Biochemist: The target is an SDR family NAD(P)-dependent oxidoreductase from Gryllotalpicola, possibly just one domain of it.

Target sequence: MRVALVTGVTSRLRPGFAQARELGKQGYHVIIGSSERGSAELLSAELRAEGLSATPMRLDLGDTAGYTEIAAEVHRRFGRLDALVIEDGRHVKALRAALSPLLDAVPVA

Starting antibody Fv, with each chain numbered sequentially: VH: EVQLVESGGGLVQPGGSLRLSCAASGFTFNIYPTHWVRQAPGKGLEWVASISGGGGRTYYADSVKGRFTISADTSKNTAYLQMNSLRAEDTAVYYCARLYVLDDGEETYWGQGTLVTVSS VL: DIQMTQSPSSLSASVGDRVTITCRASQSIFKYLAWYQQKPGKAPKLLIYSASNLASGVPSRFSGSRSGTDFTLTISSLQPEDFATYYCQQDGGTPWTFGQGTKVEIK

Computed backbone of the complex, before any changes:
Amino acid sequence: MRVALVTGVTSRLRPGFAQARELGKQGYHVIIGSSERGSAELLSAELRAEGLSATPMRLDLGDTAGYTEIAAEVHRRFGRLDALVIEDGRHVKALRAALSPLLDAVPVA
Amino acid sequence: EVQLVESGGGLVQPGGSLRLSCAASGFTFNIYPTHWVRQAPGKGLEWVASISGGGGRTYYADSVKGRFTISADTSKNTAYLQMNSLRAEDTAVYYCARLYVLDDGEETYWGQGTLVTVSS
Amino acid sequence: DIQMTQSPSSLSASVGDRVTITCRASQSIFKYLAWYQQKPGKAPKLLIYSASNLASGVPSRFSGSRSGTDFTLTISSLQPEDFATYYCQQDGGTPWTFGQGTKVEIK
Repeated sequence: MRVALVTGVTSRLRPGFAQARELGKQGYHVIIGSSERGSAELLSAELRAEGLSATPMRLDLGDTAGYTEIAAEVHRRFGRLDALVIEDGRHVKALRAALSPLLDAVPVA
Repeated sequence: EVQLVESGGGLVQPGGSLRLSCAASGFTFNIYPTHWVRQAPGKGLEWVASISGGGGRTYYADSVKGRFTISADTSKNTAYLQMNSLRAEDTAVYYCARLYVLDDGEETYWGQGTLVTVSS
Repeated sequence: DIQMTQSPSSLSASVGDRVTITCRASQSIFKYLAWYQQKPGKAPKLLIYSASNLASGVPSRFSGSRSGTDFTLTISSLQPEDFATYYCQQDGGTPWTFGQGTKVEIK
């Protein structure tokens, strides 16, 4: 199953939540990234109640030192990452760089 | 209840081939990766290969790259390890293992292992 | 590759003893270290995941801790069923690596 990480999903009103739902409908397992664990848990549970595949993850975009640990967790739990959705342009480069070993992996034929 | 069952082990000559199977039962699931870990007689555990849930990403130990191929058939809830160009040092019990995330934590389930003996 | 240096290779202990096994990673692996117990003829059994979390059904006498790249498995009061071989494993990225094991024997 393809895996997507959607960041900044602190409420159902965030554009990332609608993007997560759409990715879920396309067959992705969606990681709901939020700076607040409680909101990630509630929003991922909402998607699961709709029959979609979703997992919560606490992710503080302001903590750039934590990005390599996030990459290790995604690798450990899923072994892949196929899409990254970030609403905040300030953090795109740093987070994508930390996730590049997963994002840039050659697909198996 | 999740169970993993390995099969396909046996005696083979050096240079030969075997295909191992890891059948999961209890649930059809394709999010979490499947791993092969081996243990030579009297030795420790050695990671061999991994495949992402449902296939699509594969990882190999340097000692088996180019000789072993991991694959999955999601319709059968089964992972495979194709072993070619076998050597005496590949002699081991081969385990499959899978991560499962539970409500209150996580678990790694292991099969009982299948013995591969590579000998003249 | 990340090397896991486990010590001791073996130890002898009595029922009721406090047992400590250590594992050092050659570079940062964050919290991504698992501890396994293995008895002869059996598959490994997960004891501790993510350095310090007890796996389901594992007795509370088992605990894990982390200080930087140094990790410790502690058995607070050794029981007869705890005589086994113990392995650490880093699982935060490939290649996944195991320590060489610690055999806990009856004194």

Structural biologist: All the structures and outcomes here are computed, and none has been checked by experiment.

Biochemist: What does VL Gly92Leu do?

Structural biologist: Gly92, in CDR-L3, only grazes the target's helical Ala72 and His75. The variant ranks lower than the starting design. Leucine rests against Ala72 and VH Ile31 picks up target Met1, but VL Tyr32 loses its packing against target Arg76. The added bulk probably nudges the neighbouring loops out of place.

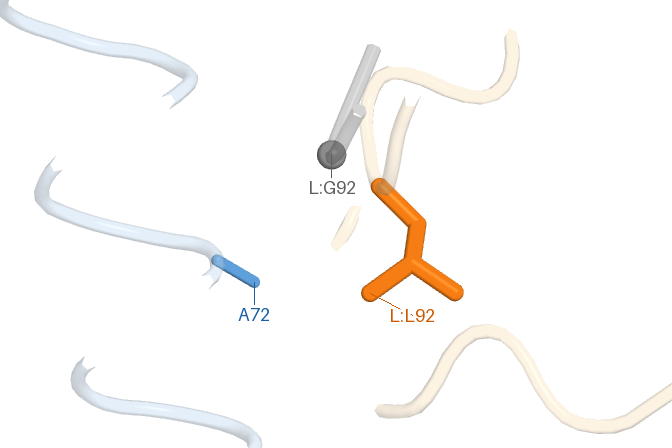
VL Gly92Leu is shown beside target Ala72, with the old residue in gray, the new one in orange and the target in blue. Throughout, dashed lines are the polar contacts of just the one model drawn; the text follows the consensus of the predictions, so the two can differ.

Biochemist: How about VH Gly53Asp?

Structural biologist: This CDR-H2 glycine makes a backbone-to-backbone hydrogen bond with target Met1. Predicted affinity is far lower with aspartate, and the antibody has no dependable placement on the target. Where two backbones come this close, there may be no room for a charged side chain.

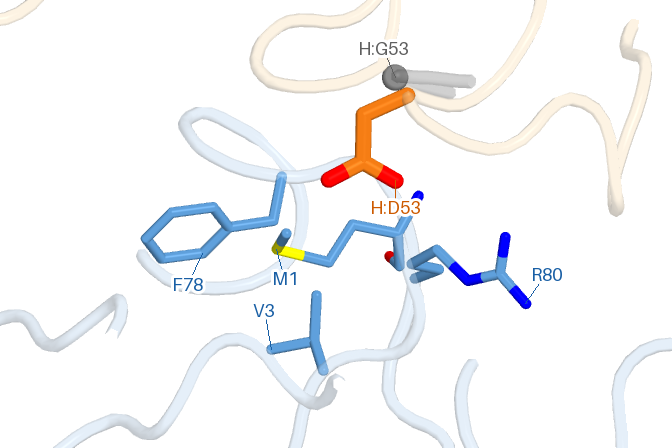
VH Gly53Asp is overlaid on the starting pose, with target Met1, Val3, Phe78 and Arg80.

Biochemist: And VH Ile31Thr, in CDR-H1?

Structural biologist: Ile31 lies against two target rings, His29 on a strand and Phe78 on a helix. The mutation is expected to hurt badly. No reliable complex emerges, so I can only infer that a polar hydroxyl is a poor substitute for hydrocarbon against those rings.

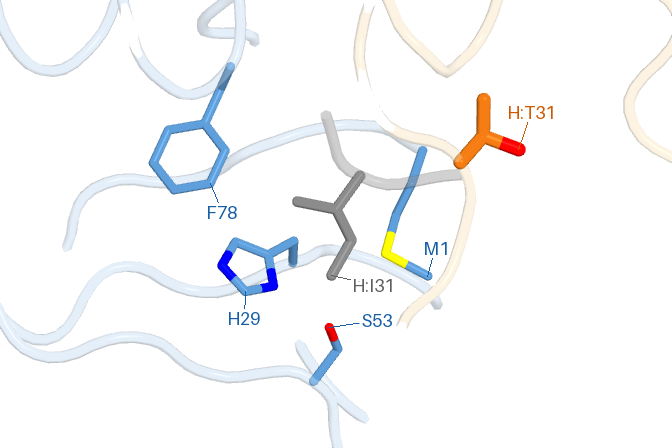
VH Ile31Thr is placed in the starting pose among target Met1, His29, Ser53 and Phe78.

Biochemist: Back at VL position 92, what happens with Gly92Asp?

Structural biologist: Again the glycine's light contact with target Ala72 and His75 is at stake. Aspartate is predicted to be very damaging, and the binding mode becomes uncertain. Taken with leucine, this suggests a cramped site where any bulk has a cost and a partly buried charge costs more.

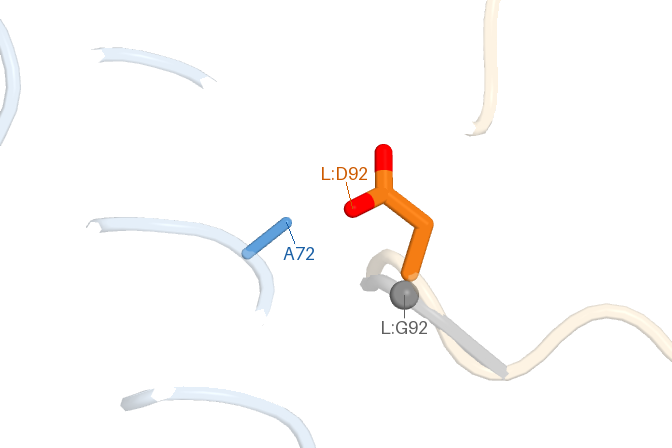
VL Gly92Asp is superimposed on the starting pose next to target Ala72.

Biochemist: What about VH Gly56His?

Structural biologist: Gly56, in CDR-H2, hydrogen-bonds through its backbone to the backbone of Val108, near the target's C-terminus. The variant is predicted to bind much more weakly, with no settled docking arrangement. Glycine can adopt backbone angles that strain other residues, and this glycine-rich loop may depend on that.

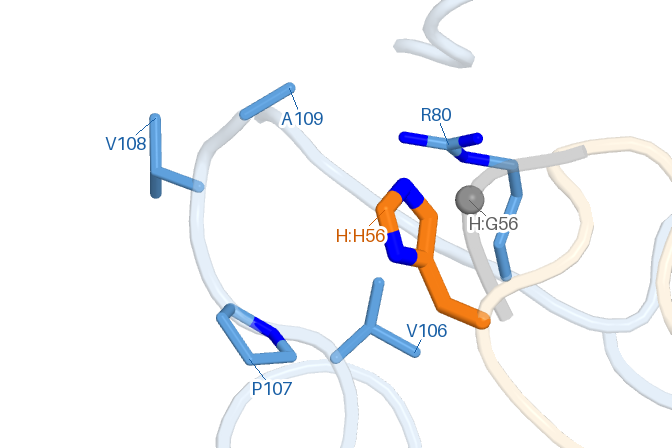
VH Gly56His appears with target Arg80, Val106, Pro107, Val108 and Ala109.

Biochemist: How does VH Val101Asp fare?

Structural biologist: Val101, in CDR-H3, leans on target Arg77. The aspartate variant ranks far lower, and its position on the target is unresolved. One might hope for a salt bridge, but arginine also has a hydrocarbon stem and a flat face. Valine presumably covers that surface, which a carboxylate does poorly.

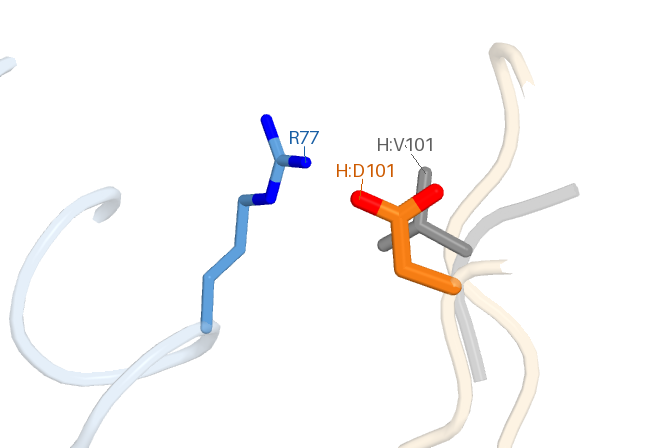
VH Val101Asp is laid over the starting pose beside target Arg77.

Biochemist: What does VH Gly56Tyr give?

Structural biologist: It replaces the same glycine whose backbone pairs with target Val108. Predicted affinity drops sharply, and again no trustworthy pose is found. Like histidine, tyrosine may crowd the site or distort the loop.

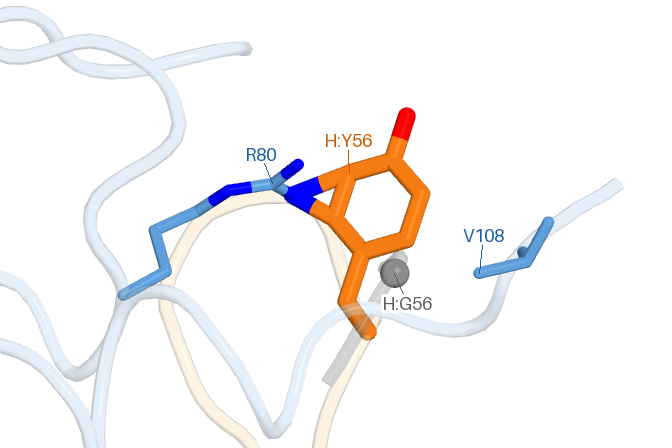
VH Gly56Tyr is drawn with target Arg80 and Val108.

Biochemist: And VH Gly56Ile, an aliphatic residue in that spot?

Structural biologist: With glycine, the contact there is just the backbone bond to target Val108. Isoleucine is also expected to hurt severely and leaves the docking undefined. Since polar, aromatic and aliphatic replacements all fare alike, glycine's size or backbone freedom seems to be what matters.

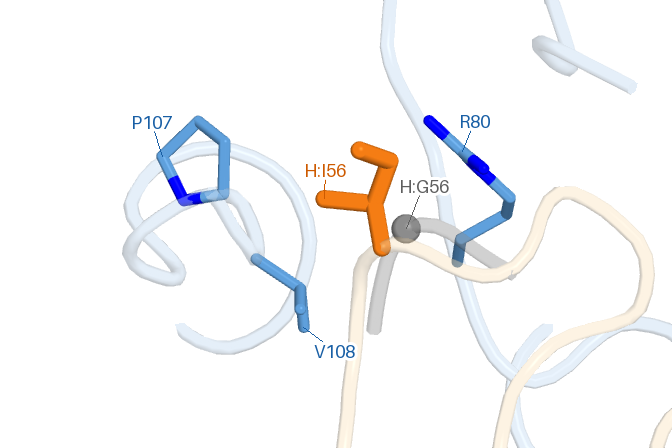
VH Gly56Ile is set into the starting pose near target Arg80, Pro107 and Val108.

Biochemist: What is the effect of VH Phe29Asp?

Structural biologist: Phe29 belongs to CDR-H1 and has no consistent contact with the target. The mutation is predicted to be advantageous, so this variant replaces the starting design as the current lead. Aspartate makes no lasting target contact either, which leaves the gain unexplained. Phenylalanine here usually tucks into the antibody's own core, so the loop may be rearranging, and the effect on folding is unknown.

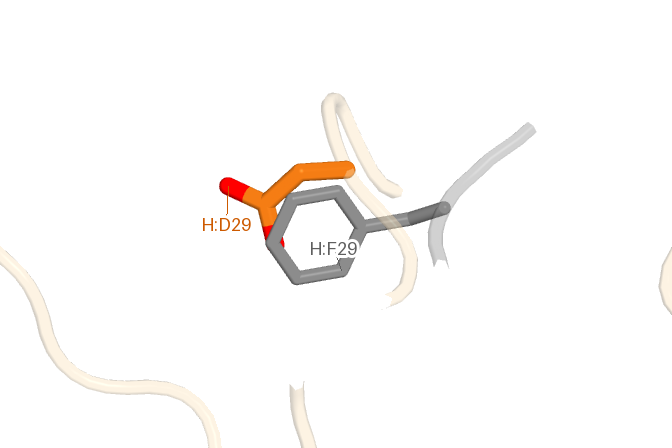
VH Phe29Asp is shown with no target residue close enough to draw.

Biochemist: On that background, what does VH Ile31Val do?

Structural biologist: In the current lead, Ile31 touches target Met1, His29 and Phe78. Valine is predicted to be tolerated, with no real change, and the lead stays. All three contacts survive, VH Tyr32 gains one with target Phe78, and VH Leu99 slips off target Arg77. Valine is nearly threonine's shape, so polarity probably explains the threonine result, although that variant lacks Phe29Asp.

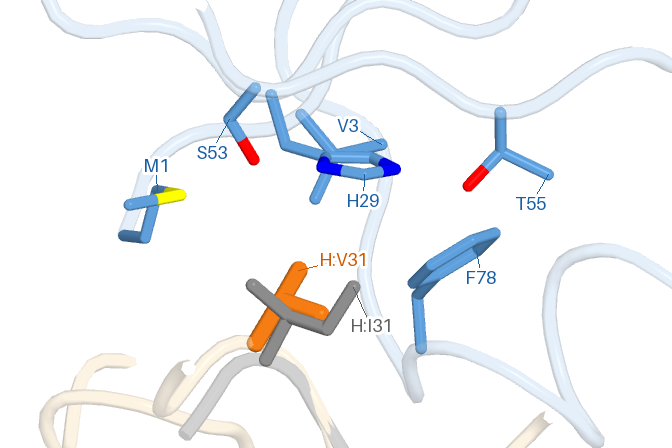
VH Ile31Val is surrounded by target Met1, Val3, His29, Ser53, Thr55 and Phe78.

Biochemist: What about VL Thr94Val?

Structural biologist: In the lead, this CDR-L3 threonine hydrogen-bonds to target His75 through both backbone and side chain. Predicted affinity is essentially unchanged, and the mutation is not kept. Valine only brushes His75, VH Tyr59 loses its packing against target His75 and Gly79, and VH Leu99 leaves target Arg77. Those hydrogen bonds may be worth little more than the bonds to water they replace.

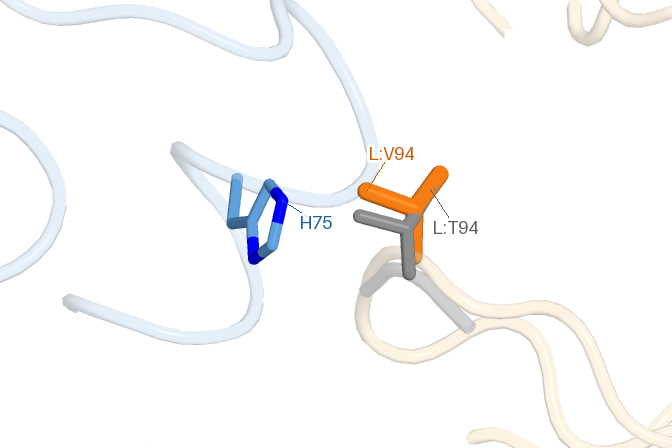
VL Thr94Val is shown next to target His75.

Biochemist: And VH Ile31Leu?

Structural biologist: This reshapes the side chain that meets target Met1, His29 and Phe78. The variant ranks about level with the current lead, which keeps isoleucine. Leucine retains only His29, and VH Leu99 again loses target Arg77. Nonpolar character appears to count for more here than an exact fit.

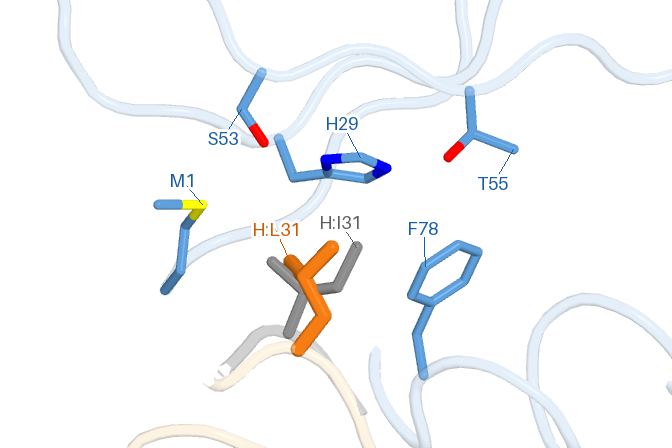
VH Ile31Leu appears with target Met1, His29, Ser53, Thr55 and Phe78.

Biochemist: How does VL Phe30Gln compare?

Structural biologist: Phe30, in CDR-L1, lies along the target helix at Thr68, Glu69 and Ala72. With glutamine, the antibody is predicted to bind more weakly. The new residue touches Thr68 and Glu69, hydrogen-bonding to the first and to the backbone of the second, and VL Lys31 gains a salt bridge with target Glu69. However, the Ala72 contact goes, as do VH Tyr59's packing with target His75 and VH Leu99's with target Arg77. Exposed polar bonds apparently cannot make up for a broad ring covering the helix.

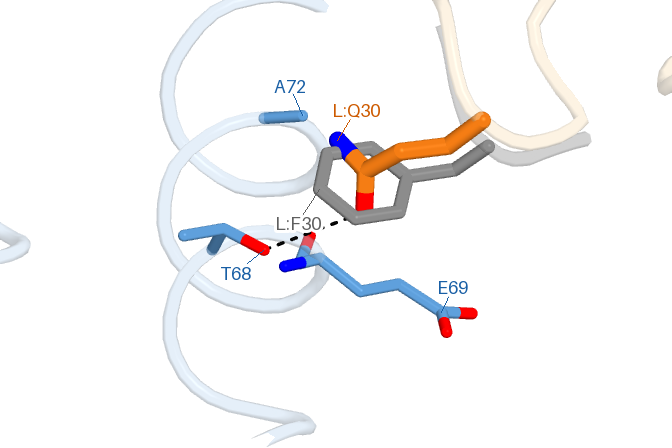
VL Phe30Gln is drawn against target Thr68, Glu69 and Ala72.

Biochemist: What happens with VH Ser52Asn?

Structural biologist: Ser52, in CDR-H2, sits against Arg80 in a target loop. The variant ranks far below the current lead. Asparagine touches both Gly79 and Arg80 of the target, while VH Tyr59 loses its packing against Gly79. That loss also occurs with VL Thr94Val at no predicted cost, so the contacts alone don't account for the drop. The larger side chain may crowd a snug meeting of two loops.

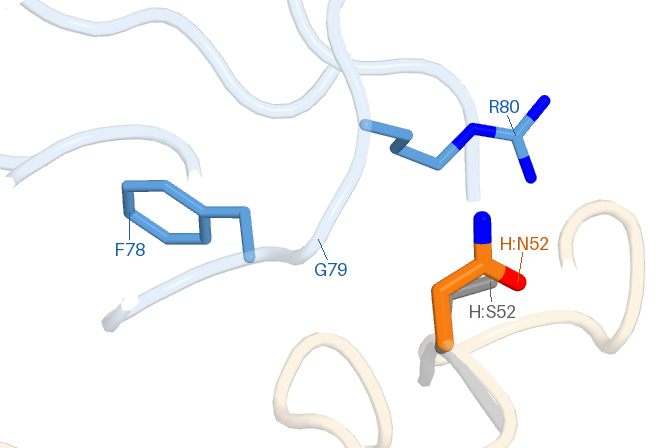
VH Ser52Asn is shown with target Phe78, Gly79 and Arg80.

Biochemist: And VH Thr58Glu?

Structural biologist: Thr58, in CDR-H2, rests against target Val108. Predicted affinity is higher with glutamate, making this the current lead. Glu58 has no persistent target contact, but the VH Gly55 backbone regains a hydrogen bond to target Arg80 that the starting design has. VH Arg57 loses target Ala105, and VH Leu99 loses target Arg77. The negative charge might ease repulsion between VH Arg57 and target Arg80, or the loop may simply sit better.

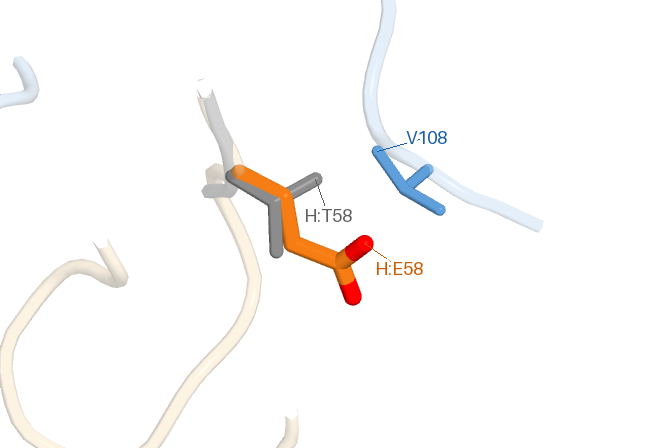
VH Thr58Glu is shown near target Val108.

Biochemist: Which design comes out best overall?

Structural biologist: The one carrying VH Phe29Asp + Thr58Glu. It ranks higher than the start and has a confidently predicted interface, though neither new residue holds a steady contact with the target.

Final sequence: VH: EVQLVESGGGLVQPGGSLRLSCAASGFTDNIYPTHWVRQAPGKGLEWVASISGGGGREYYADSVKGRFTISADTSKNTAYLQMNSLRAEDTAVYYCARLYVLDDGEETYWGQGTLVTVSS VL: DIQMTQSPSSLSASVGDRVTITCRASQSIFKYLAWYQQKPGKAPKLLIYSASNLASGVPSRFSGSRSGTDFTLTISSLQPEDFATYYCQQDGGTPWTFGQGTKVEIK

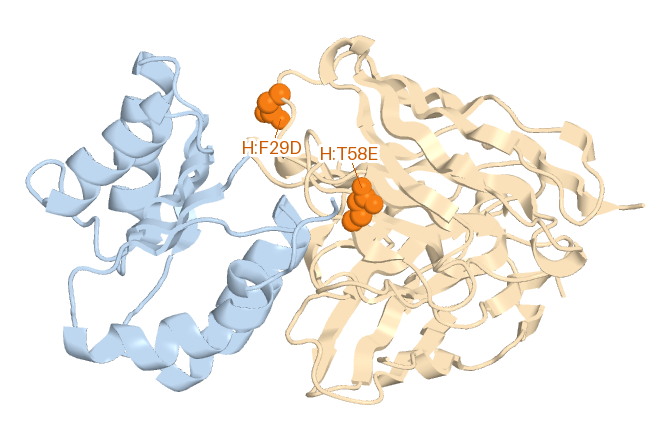
The whole final complex has the target in pale blue, the antibody in pale orange and the side chains that differ from the start as orange spheres.

Biochemist: So what does this target want from a binder?

Structural biologist: The predictions favor nonpolar cover for its helix and the neighbouring strand. That means an aromatic ring at VL 30 over target Thr68, Glu69 and Ala72, a hydrophobic residue such as valine at VH 101 against target Arg77, and isoleucine, valine or leucine at VH 31 near target His29 and Phe78.

Polar contacts complete the modelled interface, although no variant tests these residues directly. VH Glu106 and VL Asp91 form salt bridges with target Arg76, and VH Arg57 forms one with target Asp82. VL Tyr32 hydrogen-bonds to target Glu73 and the Glu69 backbone, and VH Tyr59 to the target's Gly79 backbone.

The predictions also favor staying small at the close approaches, with glycine at VH 53, VH 56 and VL 92 and serine at VH 52. VL 94 accepts threonine or valine, and acidic residues are favored at VH 29 and 58, probably through indirect effects. They argue against adding bulk or charge at the tight sites, and against trading nonpolar packing for polar groups, even where a hydrogen bond or salt bridge looks within reach.